# Redesigning a nanobody against thioredoxin

The target was thioredoxin from Pseudomonadota.

Target sequence: MDYQDNIQEINDNDFNIVVLQSKSPVLVDFWAEWCSPCKSMIPILQDISKKYVKKLKLVKINIEKNAIIQEKYLIRSIPTLLLFFNQNLLGTKIGVSSQKELEFFIDSYLKKL

Starting nanobody, numbered sequentially along the chain: QVQLQESGGGTVQPGGSLKLSCSAAPESIKKLKIVGWFRQAPGQEREFVAGITLGDGDTYYADSVKGRFTISRDNAMNAVYLQMNSVKAEDTAVYYCAANSKFASLRREKWYDYWGQGTQVTVSS

Computed backbone of the complex, before any changes:
């Protein structure tokens, strides 16, 4: 909250417009307030958001407040990252990631576009 | 296979206190990531009460019990507790312990794979 926030928080109602209809690839972070591993990734995700500012949109969705999208994509564990482009789910990253692991994940899909 | 056992239910006067326990075999506890307490009053849907992560001990409470109930764990005893203070008539219900091996939602019952049989709590004047 008290840092520069490049990561938009979205809800079930925003998902179609912000994620599926985005002109850019979108990385969606599924999280909750009680999830310490999710919070440990915040600095990494902030750095990723800055590094990929023209290549990738990064958003987050709180699964305790937004059951519809969690159920639709079968998010059974958090943290989980989903990468979307052109209305399609391109990839899934489950669990805590290092910055290098996350960059590799993102880059492997972005080079295919 | 995880088997959960609740205990500690009973009758308590309004304003009183009661402590519920949820236990499992030690080898089962090692597989679990979250534990939750749910309750069901007669004629009502089952509702979330409190949840805890077994790794970091993060907690989450229903608004109706915040400040009155405390969920906690004891790794040495392989148990999770629900301390119920300042109880009210509306707290009367069957209380269920539930658990899951993944970090899913704490408050929604559909994300819990393992359930106890329930223990009755009755608040009566």
């Amino acid at each position: 909250m008290d840092y520069q926030d490049n990561i938009q928080e979205i809800n079930d109602n925003d998902f179609n417009i912000v994620v599926l209809q985005s002109k850019s690839p979108v990385l969606v972070d599924f999280w909750a307030e009680w999830c310490s591993p999710c919070k440990s990734m915040i600095p990494i995700l902030q750095d990723i958001s800055k590094k990929y500012v023209k290549k990738l949109k990064l958003v987050k969705i709180n699964i305790e407040k937004n059951a519809i999208i969690q159920e639709k994509y079968l998010i059974r564990s958090i943290p989980t990252l989903l990468l979307f482009f052109n209305q399609n789910l391109l990839g899934t990253k489950i669990g805590v990631s290092s910055q290098k692991e996350l960059e590799f994940f993102i880059d492997s899909y972005l080079k295919k576009l | 296979q995880v088997q959960l056992q609740e205990s500690g239910g009973g009758t308590v006067q309004p304003g009183g206190s009661l402590k519920l326990s949820c236990s499992a075999a030690p080898e089962s506890i090692k597989k679990l990531k979250i534990v939750g307490w749910f309750r069901q009053a007669p004629g009502q849907e089952r509702e979330f009460v409190a949840g805890i992560t077994l790794g970091d001990g993060d907690t989450y409470y229903a608004d109706s019990v915040k400040g009155r109930f405390t969920i906690s764990r004891d790794n040495a005893m392989n148990a999770v507790y629900l301390q119920m203070n300042s109880v009210k008539a509306e707290d009367t219900a069957v209380y269920y312990c539930a658990a899951n091996s993944k970090f899913a939602s704490l408050r929604r019952e559909k994300w819990y794979d393992y359930w106890g049989q329930g223990t009755q709590v009755t608040v009566s004047s």

Every structure and binding effect described here was predicted by computation; none was measured.

## Round 1: Lys102Val

We begin in CDR3 with Lys102Val, which was predicted to strengthen binding. Both lysine and valine rested against target Arg76, so why might valine suit the spot? Probably because it kept the contact without bringing a positive charge near an arginine. Next door, binder Phe103 also gained a backbone hydrogen bond with Arg76. This variant became the working design.

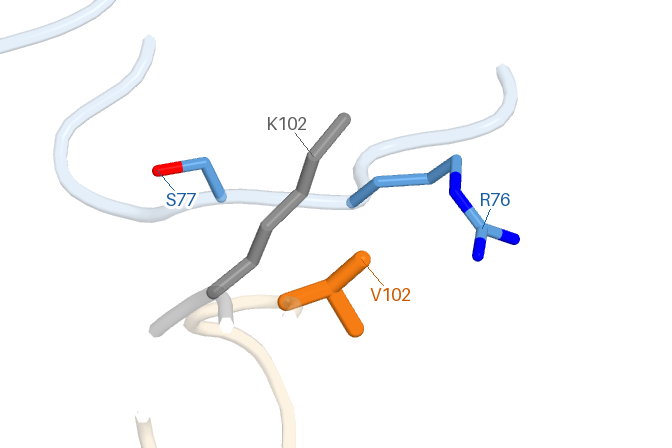
Lys102Val beside target Arg76 and Ser77, with the old side chain gray, the new one orange and target residues blue. These views use one predicted model apiece and draw its polar contacts as dashes; only those that persist from model to model count as bonds in the text.

## Round 2: Asp56Ala + Val102Lys + Ala104Pro

Predicted affinity was far lower with Asp56Ala + Val102Lys + Ala104Pro, and the variant could not be placed reliably on the target. Asp56, in CDR2, had only grazed target Ser36 and Pro37, while Val102 and Ala104 lay against target Arg76. The lysine was back, and proline may have distorted the neighboring backbone, but we cannot separate their effects. The working design stayed.

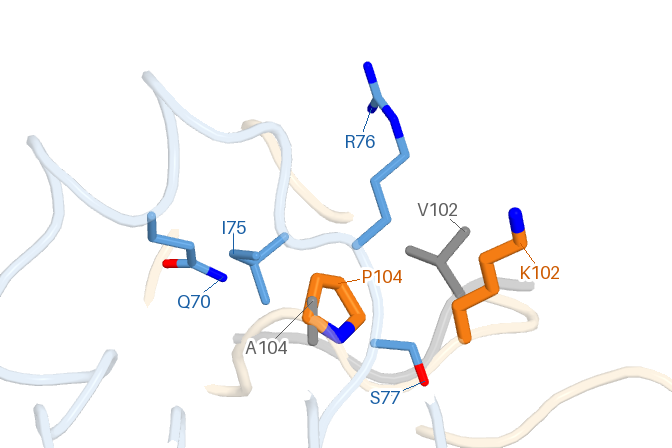
Ala104Pro and Val102Lys with target Gln70, Ile75, Arg76 and Ser77.

## Round 3: Ser105Thr + Arg108Lys + Trp111Ala

Ser105Thr + Arg108Lys + Trp111Ala, all in CDR3, was predicted to destabilize the complex severely, leaving no trustworthy pose. Consider what was there before. Ser105 hydrogen-bonded to target Glu64, Arg108 bound both Glu64 and Gln70, and Trp111 covered target Gln70 and Arg76. Lysine retains arginine's charge with fewer hydrogen-bond donors, and alanine removes the whole ring. Either could have mattered, and the set was dropped.

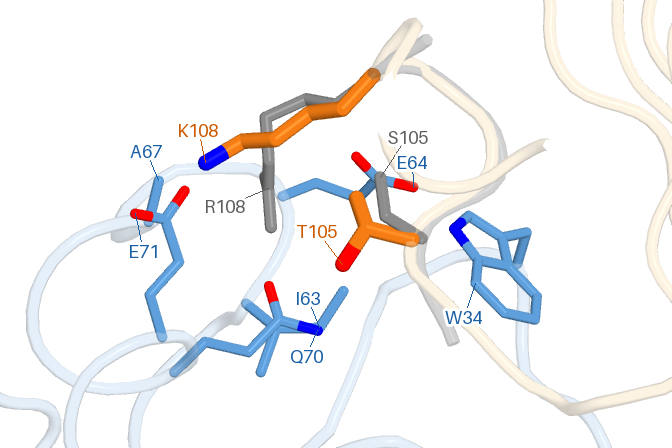
Arg108Lys and Ser105Thr, laid onto the earlier design's pose, near target Trp34, Ile63, Glu64, Ala67, Gln70 and Glu71.

## Round 4: Asp56Trp + Phe103Tyr + Arg107Val + Arg108Ile

Next came Asp56Trp + Phe103Tyr + Arg107Val + Arg108Ile, predicted to weaken binding greatly, with no dependable arrangement of the complex. Both arginines had formed salt bridges with target Glu64, which valine and isoleucine cannot do. That is a plausible cause, though the added bulk at position 56 and the new hydroxyl at 103, beside target Trp34 and Ile78, were not tested alone. Nothing was kept.

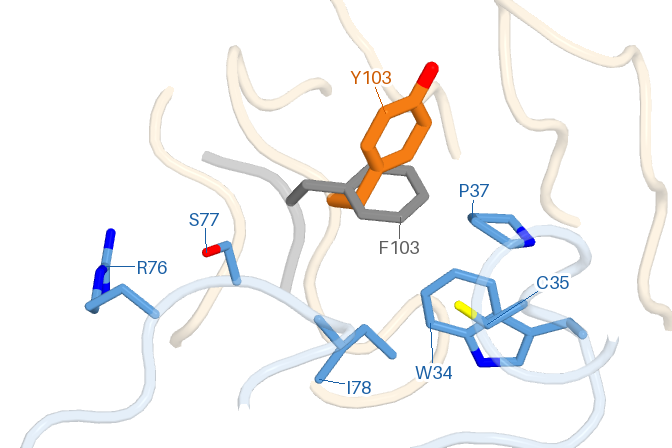
Phe103Tyr among target Trp34, Cys35, Pro37, Arg76, Ser77 and Ile78.

## Round 5: Asp58Arg + Thr59Phe + Phe103Leu + Ser105Arg

With Asp58Arg + Thr59Phe + Phe103Leu + Ser105Arg, predicted affinity fell steeply and the binding geometry became uncertain. In CDR2, Asp58 had hydrogen-bonded to target Ser36, and Thr59 had brushed target Trp34. In CDR3, the ring against Trp34 was removed and the small serine at target Glu64 became a long arginine. Lost contacts and crowding may both have contributed. The working design was unchanged.

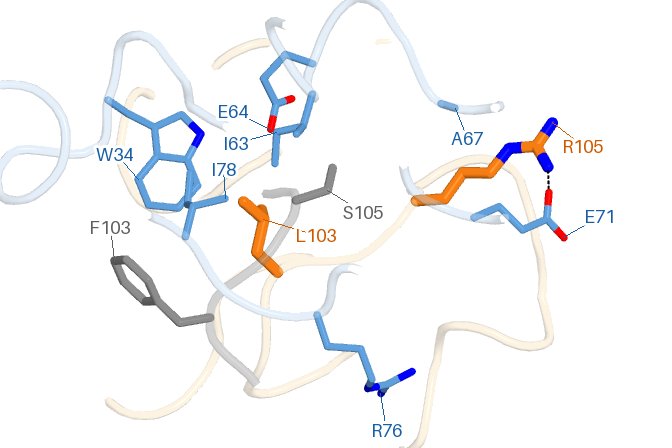
Phe103Leu and Ser105Arg with target Trp34, Ile63, Glu64, Ala67, Glu71, Arg76 and Ile78.

## Round 6: Asp56Leu + Asp58Phe + Arg108Phe + Trp111Val

Asp56Leu + Asp58Phe + Arg108Phe + Trp111Val was predicted to weaken binding drastically, and no credible pose emerged. Notice that every incoming side chain was nonpolar. These could not reproduce the hydrogen bonds from Asp58 to target Ser36 or from Arg108 to target Gln70, and valine offers much less surface than tryptophan. The individual costs remained unknown, and the variant was set aside.

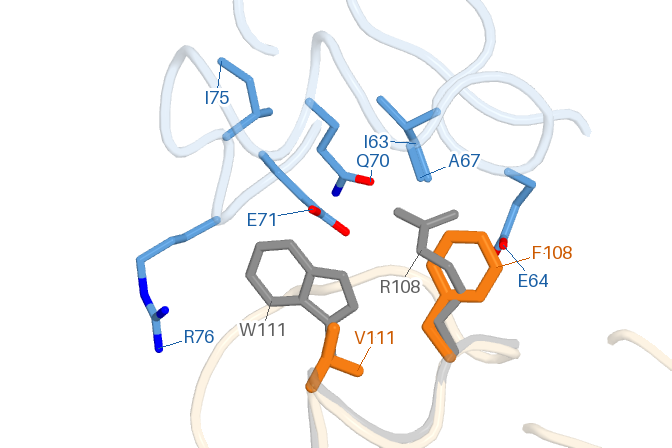
Arg108Phe and Trp111Val, laid onto the earlier design's pose, near target Ile63, Glu64, Ala67, Gln70, Glu71, Ile75 and Arg76.

## Round 7: Arg108Tyr

On its own, Arg108Tyr was predicted to destabilize the complex greatly, with the nanobody's placement left in doubt. Here we can blame one position. Arginine had hydrogen-bonded to the backbone of target Ile63, paired with the charge of Glu64, and reached Ala67 and Gln70 on a helix. A rigid, neutral tyrosine presumably could not serve all those partners. Arg108 stayed.

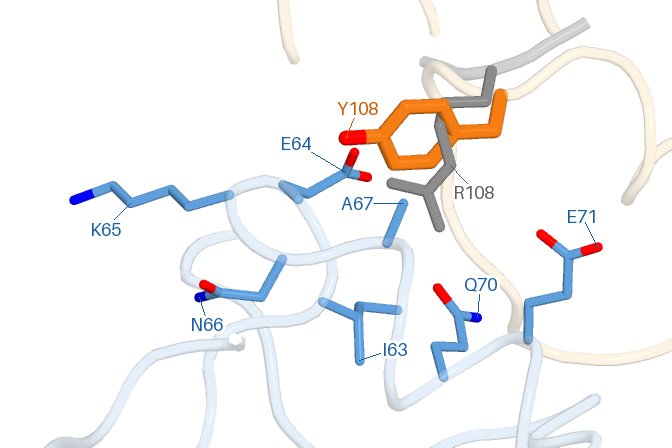
Arg108Tyr beside target Ile63, Glu64, Lys65, Asn66, Ala67, Gln70 and Glu71.

## Round 8: Asp58Tyr + Leu106Lys + Arg107Asn

Asp58Tyr + Leu106Lys + Arg107Asn gave much lower predicted affinity and no convincing binding mode. Asp58 and Leu106 had both touched target Trp34, and Arg107 had made a salt bridge with target Glu64. The set replaced a hydrophobic contact with a charged side chain and took a charge away from an ion pair, either of which may have hurt. It was not carried forward.

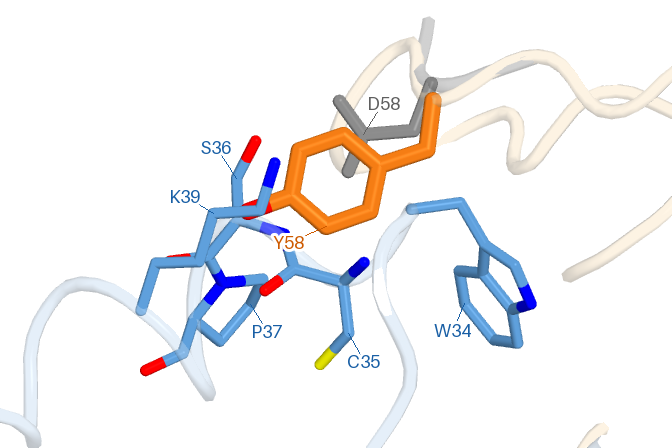
Asp58Tyr, laid onto the earlier design's pose, near target Trp34, Cys35, Ser36, Pro37 and Lys39.

## Round 9: Ser105Gly

The single substitution Ser105Gly was predicted to weaken binding sharply, and the pose could no longer be trusted. Glycine lacks the hydroxyl that serine offered to target Glu64, and it may also loosen CDR3. Since the threonine and arginine variants had fared poorly too, albeit alongside other changes, both size and hydrogen bonding may matter here. Serine was retained.

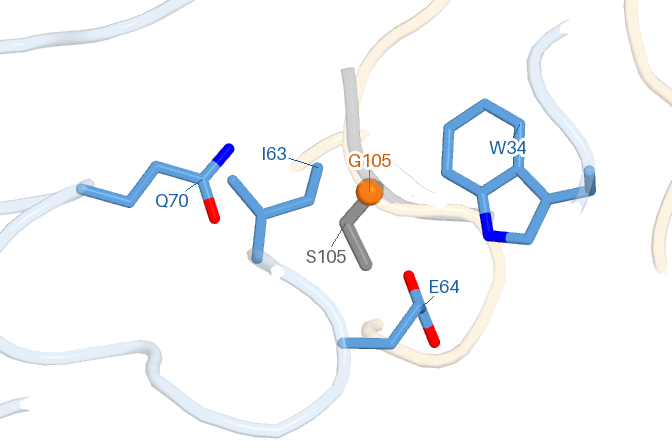
Ser105Gly with target Trp34, Ile63, Glu64 and Gln70.

## Round 10: Val102Ala + Ala104Gln + Ser105Thr + Leu106Ile

For Val102Ala + Ala104Gln + Ser105Thr + Leu106Ile, predicted affinity was far lower, without a reliable model of the complex. The original residues had met target Arg76, Glu64 and Trp34. Glutamine adds length, while threonine and isoleucine branch close to the backbone, so this closely fitted stretch may have been pushed out of shape. The working design stood.

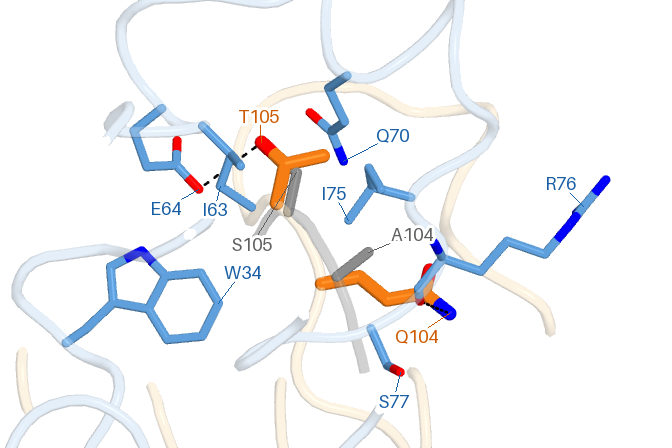
Ala104Gln and Ser105Thr with target Trp34, Ile63, Glu64, Gln70, Ile75, Arg76 and Ser77.

## Round 11: Asp58Glu + Phe103Tyr + Ala104Ser

Asp58Glu + Phe103Tyr + Ala104Ser was predicted to stabilize the complex. Glu58 still touched target Trp34 but gave up the hydrogen bonds to target Ser36, which binder Asp56 now engaged. Tyr103 lay against target Trp34 and Pro37, keeping the backbone bond with Ile78 but losing the one with Arg76. Ser104 made only glancing contacts. Elsewhere, binder Val102 met target Ser77, and binder Trp111 reached target Glu71.

These modest chemical changes may have let the loops settle better, though none earns the credit alone. Tyrosine at 103, also present in round 4, was evidently tolerated in this setting. This became the working design.

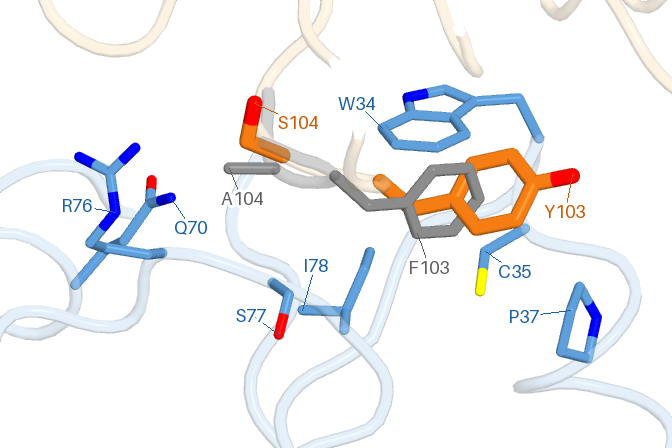
Phe103Tyr and Ala104Ser with target Trp34, Cys35, Pro37, Gln70, Arg76, Ser77 and Ile78.

## Round 12: Lys31Arg + Ser101Leu + Glu109Ala

Lys31Arg + Ser101Leu + Glu109Ala left predicted affinity essentially unchanged. Position 31 is in CDR1 and the others are in CDR3, but none touched the target consistently before or after, which probably explains the indifference. The substitutions were not adopted.

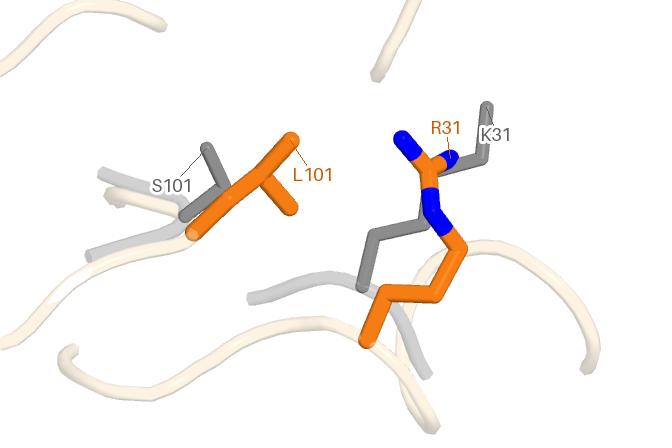
Lys31Arg and Ser101Leu, with no target residue close enough to be drawn.

## Round 13: Ile29Phe + Val35Ala + Thr53Val + Lys110Arg

Predicted affinity was higher with Ile29Phe + Val35Ala + Thr53Val + Lys110Arg. The CDR1 positions, 29 and 35, made no lasting target contact. In CDR2, Val53 kept threonine's contact with target Trp34 using a wholly nonpolar side chain. In CDR3, Arg110 preserved the salt bridge with target Glu71, though it lost lysine's packing there and came near the like charge of target Arg76. Binder Trp111 gained a hydrogen bond to target Gln70.

That bond and the valine may have helped, but the contacts do not single out a cause. All four substitutions entered the working design.

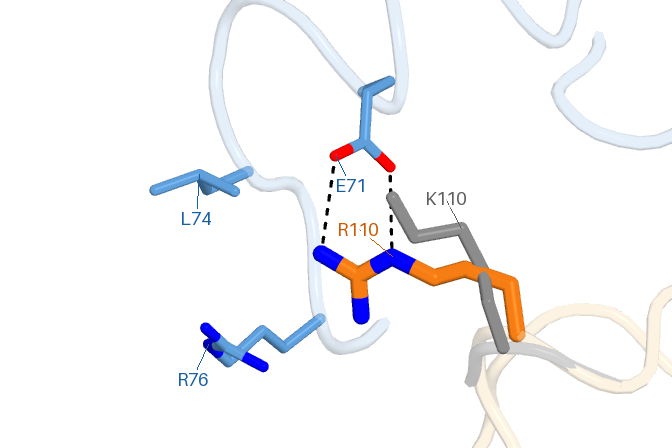
Lys110Arg near target Glu71, Leu74 and Arg76.

## Round 14: Tyr60Phe

Tyr60Phe, in CDR2, was predicted neither to strengthen nor to weaken binding appreciably. Either ring rested on target Trp34, suggesting that the hydroxyl was dispensable. Binder Ile34 and Ser104 gained contacts with target Trp34 and the Arg76 backbone, respectively, while binder Asp56 lost its bond to target Ser36 and Arg107 its packing against target Glu64. Tyrosine stayed.

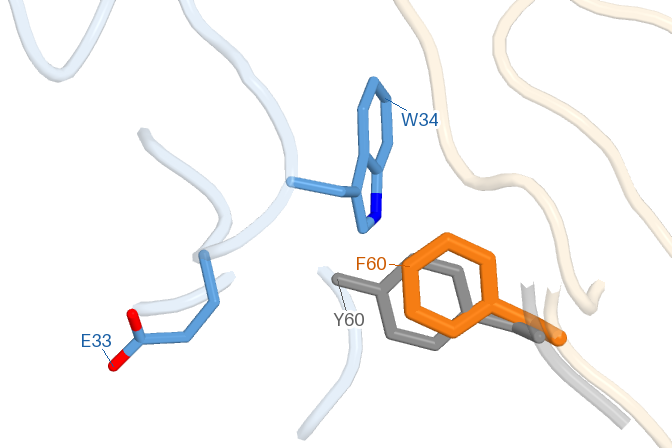
Tyr60Phe beside target Glu33 and Trp34.

## Round 15: Asp56Ser + Thr59Ala + Ser101Gly

The predicted stability of the complex hardly moved with Asp56Ser + Thr59Ala + Ser101Gly. Positions 59 and 101 had no persistent target contact in either form. Ser56 lost aspartate's hydrogen bond to target Ser36, so that bond probably contributed little. The working design was kept.

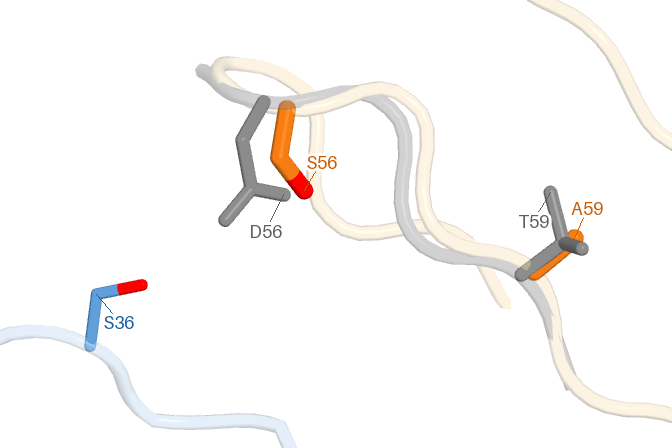
Asp56Ser and Thr59Ala near target Ser36.

## Round 16: Trp111Ala

Trp111Ala was predicted to weaken binding severely, and no well-supported pose remained. The tryptophan had hydrogen-bonded to target Gln70 and spread across Gln70, Glu71, Leu74, Ile75 and Arg76. Alanine can supply neither that bond nor that surface. This suggests that losing the ring could by itself have accounted for rounds 3 and 6. Trp111 stayed.

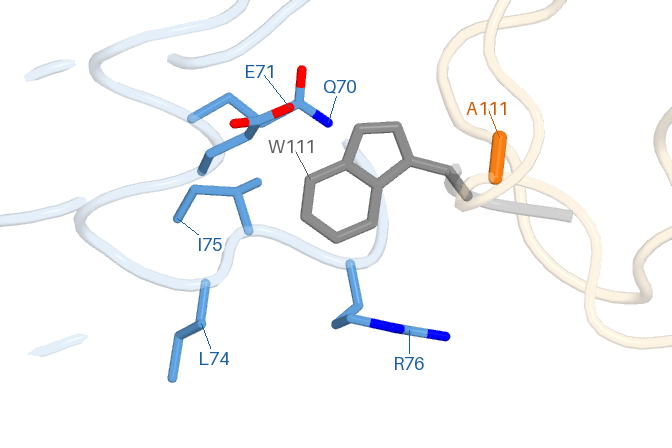
Trp111Ala with target Gln70, Glu71, Leu74, Ile75 and Arg76.

## The final design and what the target wants

The best design overall came from round 13, carrying Ile29Phe + Val35Ala + Thr53Val + Asp58Glu + Lys102Val + Phe103Tyr + Ala104Ser + Lys110Arg. Its predicted affinity was far higher than that of the starting nanobody, and its interface was modelled with confidence.

Final sequence: QVQLQESGGGTVQPGGSLKLSCSAAPESFKKLKIAGWFRQAPGQEREFVAGIVLGDGETYYADSVKGRFTISRDNAMNAVYLQMNSVKAEDTAVYYCAANSVYSSLRRERWYDYWGQGTQVTVSS

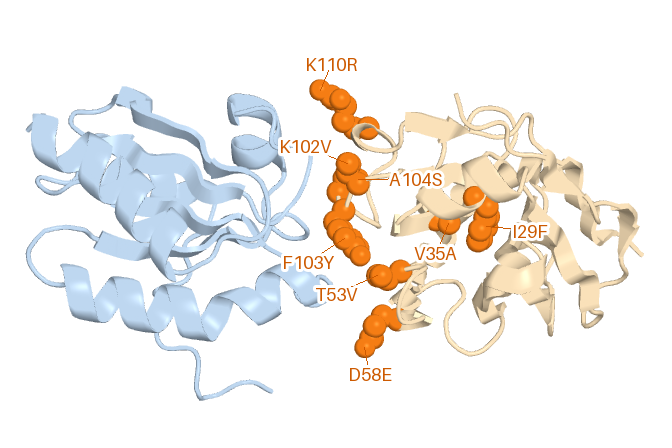
The final complex, with the target pale blue, the binder pale orange and side chains that differ from the start shown as orange spheres.

So what did the predictions favor? Above all, they favored a CDR3 that surrounded target Glu64 with hydrogen-bond donors and positive charge, through Ser105, the Leu106 backbone, Arg107 and Arg108. They also favored a large ring, binder Trp111, across target Gln70 to Arg76. Single substitutions made the case most directly for positions 105, 108 and 111.

Around target Trp34, the best design placed nonpolar and aromatic side chains: binder Val53, Tyr60, Tyr103 and Leu106, with the backbone at 103 bonded to target Ile78. Valine was preferred to lysine at binder position 102, near target Arg76 and Ser77, and either lysine or arginine at 110 could pair with target Glu71.

The predictions left room for variation at binder positions 31, 56, 59, 101 and 109, and for either tested ring at 60. They argued against shrinking Trp111, stripping the hydroxyl from Ser105, or trading the arginines at target Glu64 for neutral side chains.